# Designing a nanobody against omh6

The target is O-glycoside alpha-1,2-mannosyltransferase homolog 6 (omh6) from Schizosaccharomyces pombe.

Target sequence: MYFLILFSSNAELGEVLRTMRSVEDRFNKRFHYPWTFYGMDEFTEYFMSTTSTIASGHCEYGTKGITYTNHLQFILTISYLVHWDLSQVKPLVENNRLYQQRADALAQENLSYVYSPLFHSFQDWVVRSLLYHPQLEYDYVWRIEPGLKLVCEEKKDIFSTFKDSDIVFTNHVCERKHSGIYAMEEAIEEYKILNTQGDFSNIWVYSNNYTYCKYWPFNEILSLKQIRHNQTYTNLINYLLGSGGTYYHRWTESDILSAAFGVLRARANHMESVGFFLNDDVHYCPETIPYTGRCACL

Starting nanobody, numbered sequentially along the chain: EVQLLESGGGEVQPGGSLRLSCAASGFTFSHYYISWYRQAPGKQREWVSTITSGGNTNYAESVKGRFTISRDNAKNTLYLQMSSLRAEDTAVYYCAADTLWFGELSYRSYDYWGQGTLVTVKP

Predicted complex (target, then binder):
């Protein structure tokens, strides 16, 4: 069963609506796949009524019982959570002073959101939700972020190109490494040592000393069925989460998942045929798609 | 246009109290998570406190029990009640609007920041 999924907030309604209009016009009006929305706060009636009006499929809102308070309380008890189920992972969190010191260091690298515990807890919550949220009992999800727009009309079912054995179907993006990414690489080398029988691959889709490429988190199809029910994936992802790296190293959801998929040689397919804009600044125009599909490339 | 305007800073003796305000405009205030940050002279900016759109609060360990964040959605205003002030609380205090809108990965990094208000705790 296939779902269109957004992790969002009430504050992002305008971008959500623009994304939904694009995806509905260029794809979903033919397929009527359901939309599922997840946020740390309860969605307002205005958010729900406005989004459901433009959807061609059923809308679900998975925020009941999940609030920002639960994630902030998680920050307040972070040393307890760092010890959760990962006996080989050393505690990385002692108190808020270490958190502030690492944020200061990361701020010198000109990163956004380094001082935002909301951002840090959201990244952690998204990854844990993909693994464990009881309302995310879907086989396959198309993860779509607010601000995404499709470039061309997609007349074929994008889900039909996703092979049953694929873990992820997306594009990649390349960024400069920050000190938090080097810390993730070190944590993964420690994991490999502790799990000596593995023939582990490279962490990233591509990397050199200064640059790394990871799977694009704003437009991807994921096999939740395979990720959730495979102890090899859940063990590594929980090892990374248990380090506290979303808080202490400003790791994002895509950093964690891309590293885990790379190291464990996840079967991936590249979304080369699907063109998109993100927030009008970033776009991908497939070379092989004819412009007769109502394309807005160039 | 998003605007955040801090006020209420000033000089105070150790153990004293101040109440900071942040007036917000240009966005639907009730839907945003709003935070206080501070920057002492010669130091990097540090997080102080956050309040969610639903009113839930969190604090840095250094201010827990002494500072109280609150919001008045009808007035689009964020507050920070500071008590038992110490010399180390001397800083410029900023309010910021956080979005869960993935700024860096989207290459639209827009933490909205105010101009700051100076708090001085005399030794």
């Amino acid at each position: 069963m296939y779902f269109l999924i957004l992790f969002s907030s009430n504050a992002e309604l305008g971008e959500v609506l623009r994304t939904m209009r694009s995806v509905e016009d260029r794809f979903n009006k033919r397929f009527h796949y359901p939309w599922t929305f997840y946020g740390m706060d309860e969605f307002t009636e205005y958010f729900m009524s406005t989004t459901s009006t433009i959807a061609s499929g059923h809308c679900e809102y998975g925020t009941k019982g999940i609030t920002y308070t639960n994630h902030l309380q998680f920050i307040l008890t972070i040393s307890y959570l760092v010890h959760w189920d990962l006996s080989q992972v050393k505690p990385l969190v002692e108190n808020n002073r270490l958190y502030q010191q690492r944020a200061d260091a990361l701020a010198q690298e000109n990163l956004s959101y380094v001082y935002s515990p909301l951002f840090h807890s959201f990244q952690d919550w998204v990854v844990r939700s993909l693994l464990y949220h009881p309302q995310l009992e879907y086989d396959y999800v198309w993860r779509i972020e607010p601000g995404l727009k499709l470039v061309c009309e997609e007349k074929k079912d994008i889900f039909s190109t996703f092979k049953d054995s694929d873990i992820v179907f997306t594009n990649h993006v390349c960024e400069r490494k920050h000190s938090g990414i080097y810390a993730m690489e070190e944590a993964i080398e420690e994991y490999k040592i502790l799990n000596t029988q593995g023939d582990f691959s490279n962490i990233w889709v591509y990397s050199n000393n200064y640059t790394y490429c990871k799977y694009w988190p704003f437009n991807e199809i994921l096999s939740l069925k395979q990720i959730r029910h495979n102890q090899t994936y859940t063990n590594l992802i929980n090892y990374l989460l248990g380090s506290g790296g979303t808080y202490y190293h400003r790791w994002t959801e895509s950093d964690i998942l891309s590293a885990a998929f790379g190291v464990l040689r996840a079967r991936a397919n590249h979304m080369e045929s699907v063109g998109f804009f993100l927030n009008d600044d970033v776009h991908y125009c497939p070379e092989t798609i004819p412009y007769t599909g109502r394309c807005a490339c160039l | 246009e998003v605007q955040l305007l801090e006020s209420g800073g000033g000089e105070v003796q150790p153990g004293g109290s101040l109440r900071l305000s942040c007036a917000a405009s240009g966005f639907t205030f009730s839907h945003y998570y709003i935070s206080w940050y501070r920057q002492a002279p010669g130091k990097q900016r540090e997080w102080v406190s956050t309040i969610t759109s639903g009113g839930n609060t969190n604090y840095a360990e250094s201010v827990k029990g002494r500072f109280t964040i609150s919001r008045d959605n009808a007035k689009n205003t964020l507050y920070l009640q500071m008590s038992s002030l110490r010399a180390e609380d001397t800083a410029v205090y900023y309010c910021a609007a956080d979005t869960l809108w993935f700024g860096e990965l989207s290459y639209r990094s827009y933490d909205y920041w105010g101009q700051g208000t100076l708090v001085t705790v005399k030794p």

None of these binders has been made or assayed, so every structure and binding effect is a prediction.

## The CDR3 loop and its neighbors

What do L100P and E104Y do to CDR3 of the starting binder, which has no reliable pose and so no contacts to read?

Prediction: The pair is expected to enhance affinity, and this design becomes the parent sequence. Pro100 rests on target Ala11 and makes a backbone hydrogen bond to target Ser9. Tyr104 makes one to target Glu145 and packs against a target patch including Trp216, Phe218 and Leu278. Proline may stiffen the loop while tyrosine covers nonpolar surface.

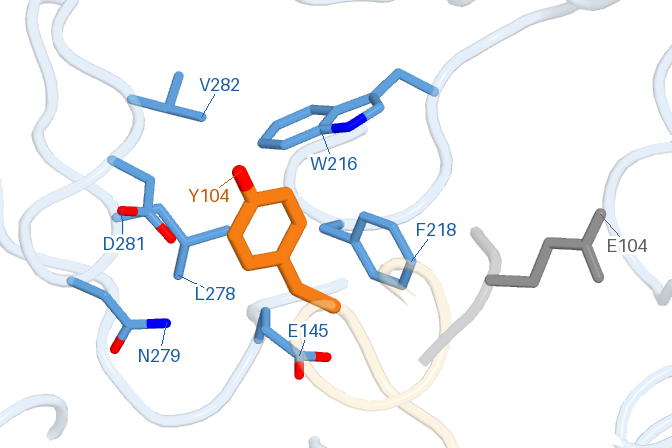
E104Y beside target Glu145, Trp216, Phe218 and Leu278, with the old side chain gray, the new one orange and target residues blue. These views use one predicted model apiece and draw its polar contacts as dashes; only those that persist from model to model count as bonds in the text.

What about Y59N and W101H, when Tyr59 only grazes target Glu94 and Trp101 packs against and hydrogen-bonds to target Glu12?

Prediction: These mutations are expected to reduce affinity and are dropped. No clear pose emerges; perhaps histidine is too small to replace tryptophan, though Y59N may contribute.

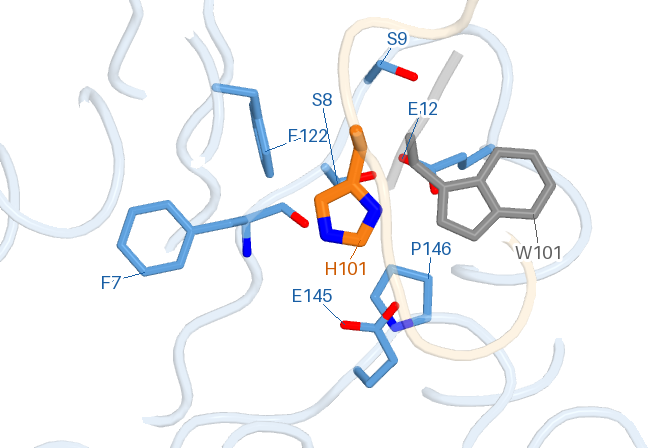
W101H near target Phe7, Glu12 and Pro146.

Thr50 has no lasting contact, Trp101 holds target Glu12, and Tyr104 covers the target's Phe218 patch. What follows from T50W, W101Y and Y104E?

Prediction: Affinity is expected to stay about level, so the parent sequence stands. In a shifted pose, Trp50 meets target Tyr68 and Leu118, while Tyr101 keeps target Glu12 and adds Phe7 and Pro146. Glu104 forms a salt bridge with target Lys214, but repulsion from target Glu175 and Asp255 may offset the gains.

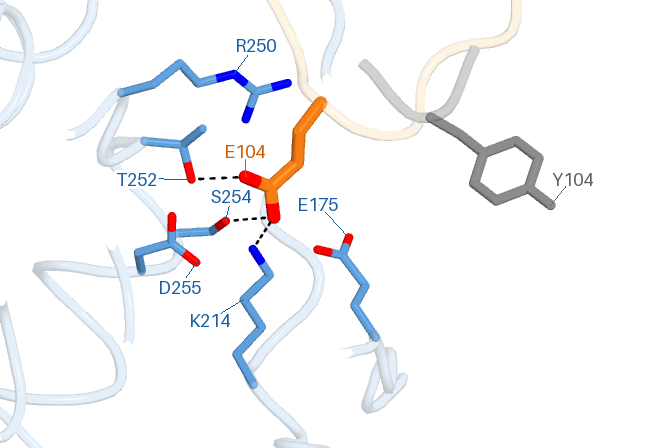
Y104E among target Glu175, Lys214 and Asp255.

And if those same contacts at 101 and 104 are altered by W101Y and Y104D?

Prediction: This design is expected to enhance affinity, and both mutations are kept. The binder shifts, setting Tyr101 against target Phe7. Asp104 pairs with target Lys214 and hydrogen-bonds to target Thr252 and Ser254. The shorter acid may use this polar site with less repulsion than glutamate.

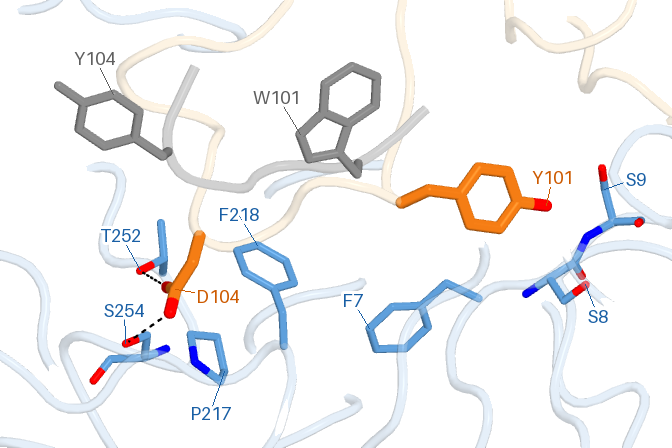
Y104D and W101Y with target Phe7, Phe218, Thr252 and Ser254.

With Asp104 bridging to target Lys214 and Leu105 brushing target Phe218, how do D104E and L105W fare?

Prediction: They are expected to reduce affinity sharply and are discarded. The model finds no dependable pose, and either larger side chain could be crowding the loop.

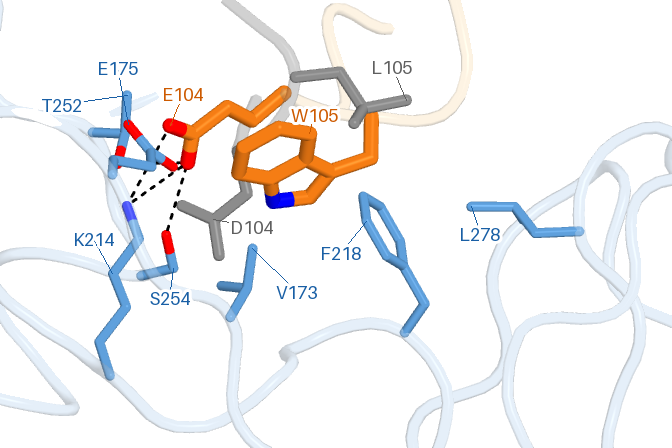
D104E and L105W near target Lys214, Phe218 and Ser254.

What if D104E, at that same salt bridge, comes with S106G, at a serine lacking a steady partner?

Prediction: Little change in affinity is expected, and the parent sequence remains. The pose shifts, but Glu104 retains target Lys214 and Ser254, and Gly106 skims target Tyr113. Glutamate seems tolerable, which casts suspicion on Trp105 in the previous design.

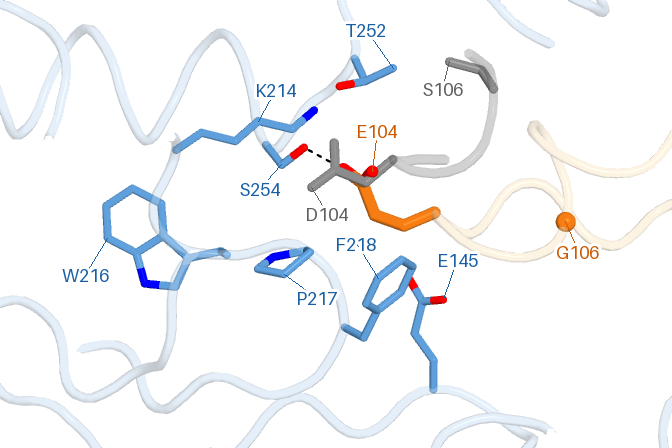
D104E and S106G with target Lys214, Phe218 and Ser254.

Thr99 packs against target Tyr113 with a backbone hydrogen bond, Leu105 grazes target Phe218, and Arg108 has no regular contact. What comes of T99K, L105W and R108H?

Prediction: The design is expected, with some doubt, to reduce affinity and is set aside. Both designs with Trp105 lack a reliable pose, suggesting too much bulk there, though neither isolates it.

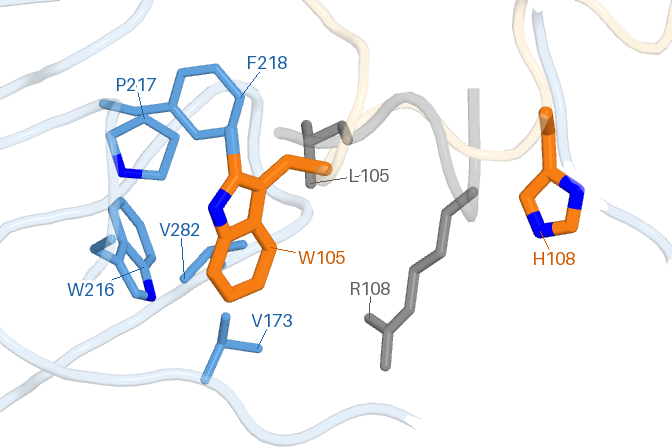
L105W and R108H near target Trp216, Phe218 and Val282.

How about Y32N, A97R, D104Y, S109G and Y112S? Beforehand, Asp104 pairs with target Lys214, Ser109 bonds through its backbone to target Ser112, Ala97 brushes target Tyr113, and neither tyrosine has a steady contact.

Prediction: Together they are expected to enhance affinity, and all enter the parent sequence. The pose shifts as Tyr104 returns to target Trp216, Phe218 and Leu278, and the binder's Gly103 backbone bonds to target Glu145. Gly109 preserves its backbone bond, and the other new residues make no lasting contact. Aromatic packing is a plausible, but not isolated, cause.

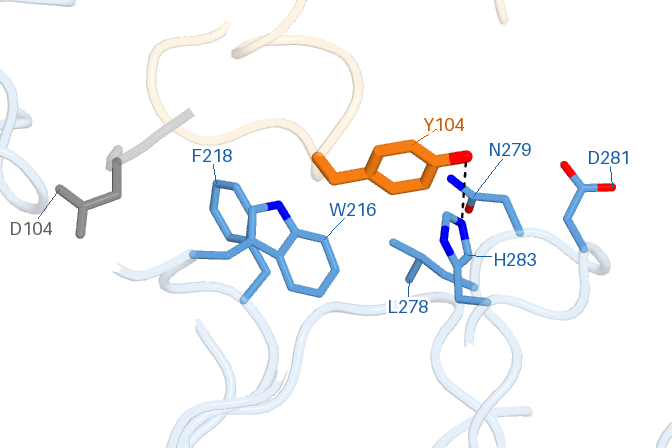
D104Y beside target Trp216, Phe218 and Leu278.

## Across CDR1, CDR2 and CDR3

Thr52 hydrogen-bonds to target Asp41, the Tyr59 backbone bonds to target Lys90, and Tyr107 lies against target Phe218 and Thr252. Ser53 and Thr99 graze target Ser9 and Tyr113, respectively. What happens with T52K, S53M, Y59Q, T99V and Y107W?

Prediction: This set is expected to reduce affinity greatly and is not kept. With no trustworthy pose, the cause is uncertain; losing threonine's hydroxyl at 52 or enlarging the ring at 107 could matter.

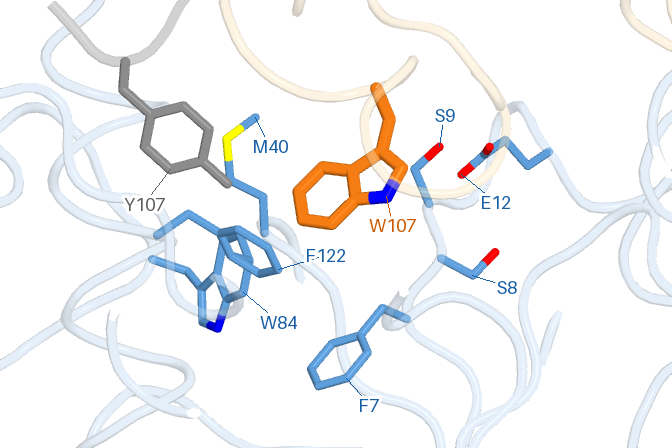
Y107W with target Phe7, Met40, Trp84 and Phe122.

What of Y33R, S53N, P100Y, Y101V and G103H? Tyr33 and Pro100 share target Met40 and Leu118, Tyr101 meets target Phe7, Phe122 and Phe218, Ser53 skims target Ser9, and Gly103 bonds to target Glu145.

Prediction: These too are expected to reduce affinity steeply, leaving the parent sequence unchanged. No convincing pose remains. Adding charge beside nonpolar residues, removing the ring at 101 and replacing a flexible glycine could each spoil the fit.

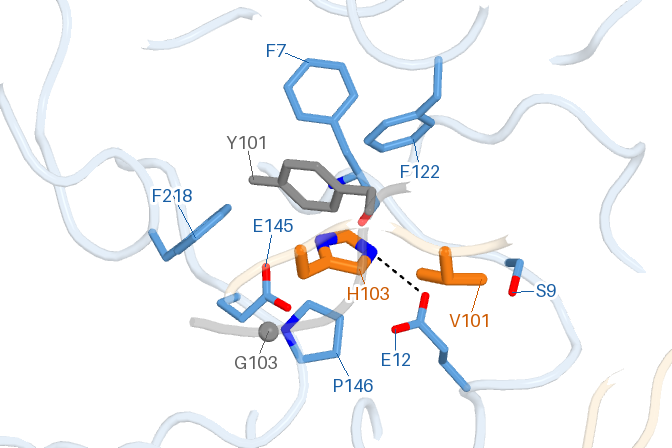
G103H and Y101V near target Phe7, Phe122 and Glu145.

Asn58 rests on target Leu86 and Tyr110 brushes target Ser112, while binder positions 32, 105 and 112 lack steady contacts. Where do N32Y, N58Y, L105K, Y110S and S112Y lead?

Prediction: The combination is expected to enhance affinity and is carried forward. In a shifted pose, Tyr58 keeps target Leu86, Lys105 forms a salt bridge with target Glu15, and binder Phe102 gains target Tyr113 and Phe119. The other new residues touch little or nothing, so the charge pair and repacking are the likelier contributors.

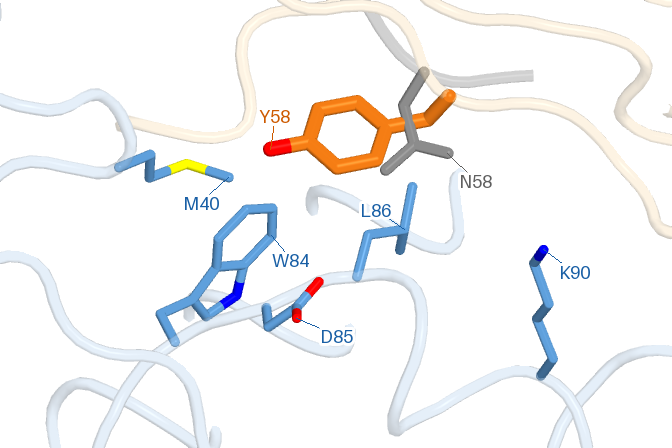
N58Y beside target Trp84, Leu86 and Lys90.

Thr52 now has no stable partner, and Arg108 forms a salt bridge with target Asp281. What do T52K and R108N bring?

Prediction: They are expected to reduce affinity severely and are dropped. Lys52 bonds to the backbone of target Met40, but Asn108 loses the bridge, and binder Glu46 comes close to the like-charged target Glu94. Poorer charge matching may be responsible, although both designs with Lys52 fare badly.

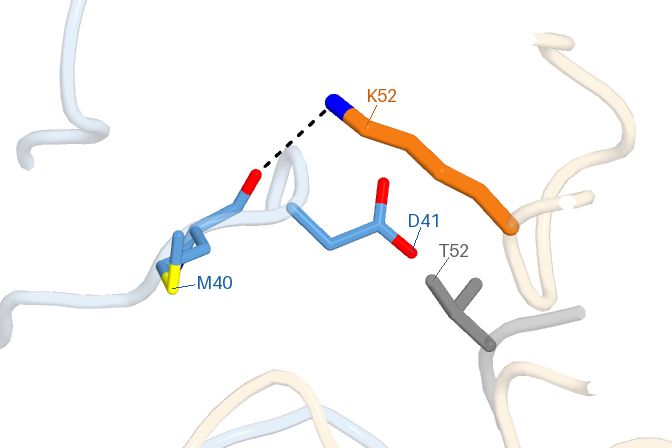
T52K with target Met40 and Asp41.

In CDR2, Thr50 lacks a steady contact and Tyr58 leans on target Leu86. What is the effect of T50V and Y58G?

Prediction: The design is expected to enhance affinity slightly and becomes the parent sequence. Val50 just reaches target Leu118, and Gly58 holds nothing, suggesting that the ring at 58 is dispensable.

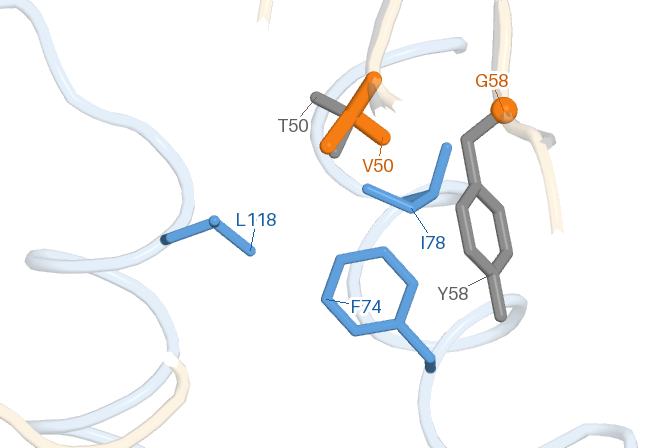
Y58G and T50V with target Phe74, Ile78 and Leu118.

Tyr104 covers the target's Phe218 patch and hydrogen-bonds to target Asp281, Ser110 grazes target Ser112 and Tyr113, and Gly58 is unengaged. How do G58F, Y104K and S110Q compare?

Prediction: They are expected to reduce affinity and are not adopted. The binder shifts, and Lys104 pairs with target Glu15, while Phe58 finds no partner and Gln110 skims target Asn110. The new salt bridge may not repay the lost aromatic packing.

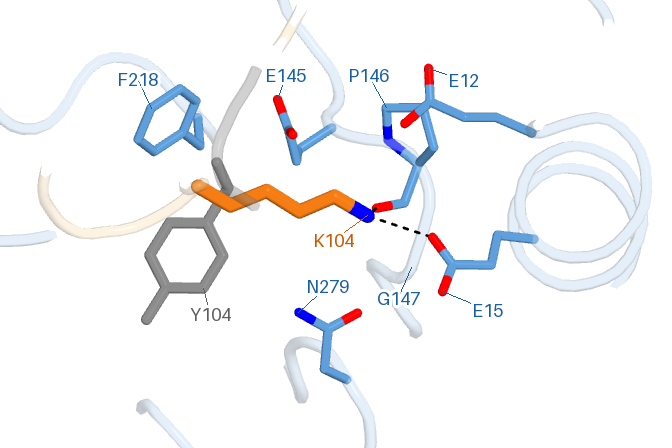
Y104K near target Glu15, Glu145 and Pro146.

What about G58N, Y107F and D111Y? Gly58 has no partner, Tyr107 packs against target Phe218 and hydrogen-bonds to target Glu175, and Asp111 bonds to the backbone of target Tyr113.

Prediction: This design is expected to reduce affinity, so the parent sequence stays. In the altered pose, Asn58 bonds to the backbone of target Trp84, Phe107 meets target Phe119, Phe218 and Thr252, and Tyr111 lies on target Tyr113. The hydrogen bonds from 107 and 111 are gone, and packing apparently fails to compensate.

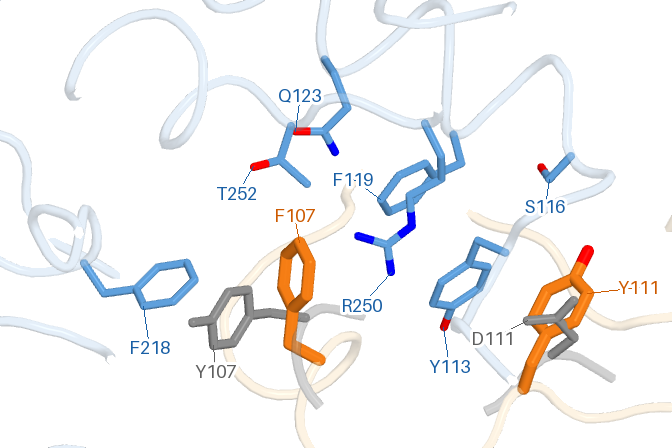
Y107F and D111Y with target Tyr113, Phe119 and Phe218.

Pro100 now sits against target Ser9 and Asp41, and Arg108 only brushes target Asp281. Tyr101 nestles among target Phe7, Ser8, Glu12, Phe122 and Pro146 and hydrogen-bonds to target Glu145. What follows from P100L, Y101I and R108K?

Prediction: The mutations are expected to reduce affinity greatly and are discarded. The pose shifts, with Leu100 reaching target Leu118, Phe119 and Phe122, and Lys108 bridging to target Asp281. However, Ile101 merely grazes target Glu12, and binder Phe102 loses target Leu118 and Phe119. Leucine may displace that phenylalanine while isoleucine leaves the tyrosine's site unfilled.

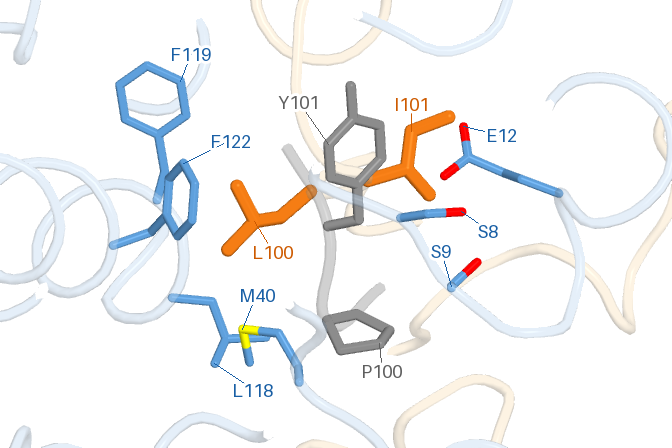
Y101I and P100L near target Glu12, Leu118, Phe119 and Phe122.

What can I34M, G58N and A96V do, when none of the old residues steadily touches the target?

Prediction: They are expected to enhance affinity and are kept. The new residues have no lasting contacts either, and the shifted pose loses packing of Tyr101 on target Ser8 and of Asp111 on target Ser112. The contacts do not explain the gain; better internal support for the loops is one possibility.

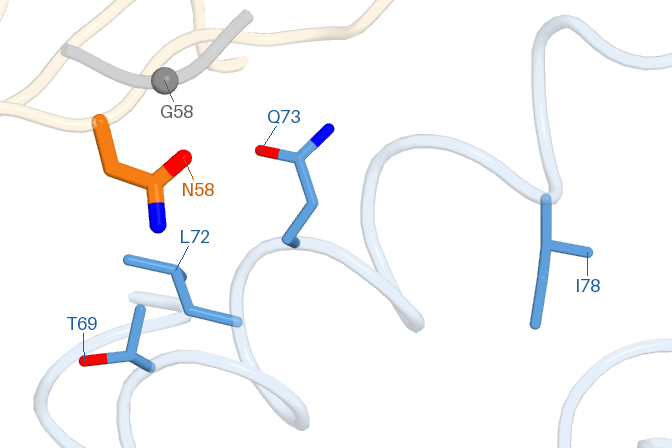
G58N with target Thr69, Leu72, Gln73 and Ile78.

## The whole interface

That design is the best overall, with a confidently modelled interface and a predicted affinity far above that of the start.

Final sequence: EVQLLESGGGEVQPGGSLRLSCAASGFTFSHYYMSWYRQAPGKQREWVSVITSGGNTNYAESVKGRFTISRDNAKNTLYLQMSSLRAEDTAVYYCVRDTPYFGYKSYRGSDYWGQGTLVTVKP

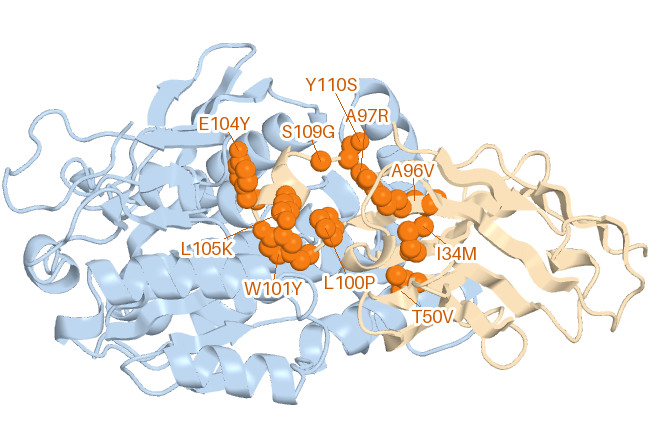
The final complex, with the target pale blue, the binder pale orange and side chains that differ from the start as orange spheres.

The predictions favor an aromatic CDR3. Tyr101 packs on target Glu12 and Pro146 and hydrogen-bonds to target Glu145, Phe102 covers target Met40, Leu118, Phe119 and Phe122, and Tyr104 lies on target Trp216, Phe218 and Leu278. An acid at 104 is an alternative that uses target Lys214 in a different pose. Nearby positive side chains suit the target's acids, with Lys105 now pairing with target Glu12 and Arg108 with target Asp281.

Around this core, the models favor small polar residues, with Thr52 and Asn56 bonding to target Asp41, and Asp111 to the backbone of target Tyr113. Further rings widen the interface: Tyr33 covers target Met40 and Leu118, and framework Tyr37, Trp47 and Trp113 pack around target Tyr115 and Pro117.

The predictions favor keeping Pro100 and avoiding smaller side chains at 101, lysine at 52 or 104, tryptophan at 105, and the loss of polar contacts at 107, 108 and 111. Each of these cautions is an inference from mutations made in combination.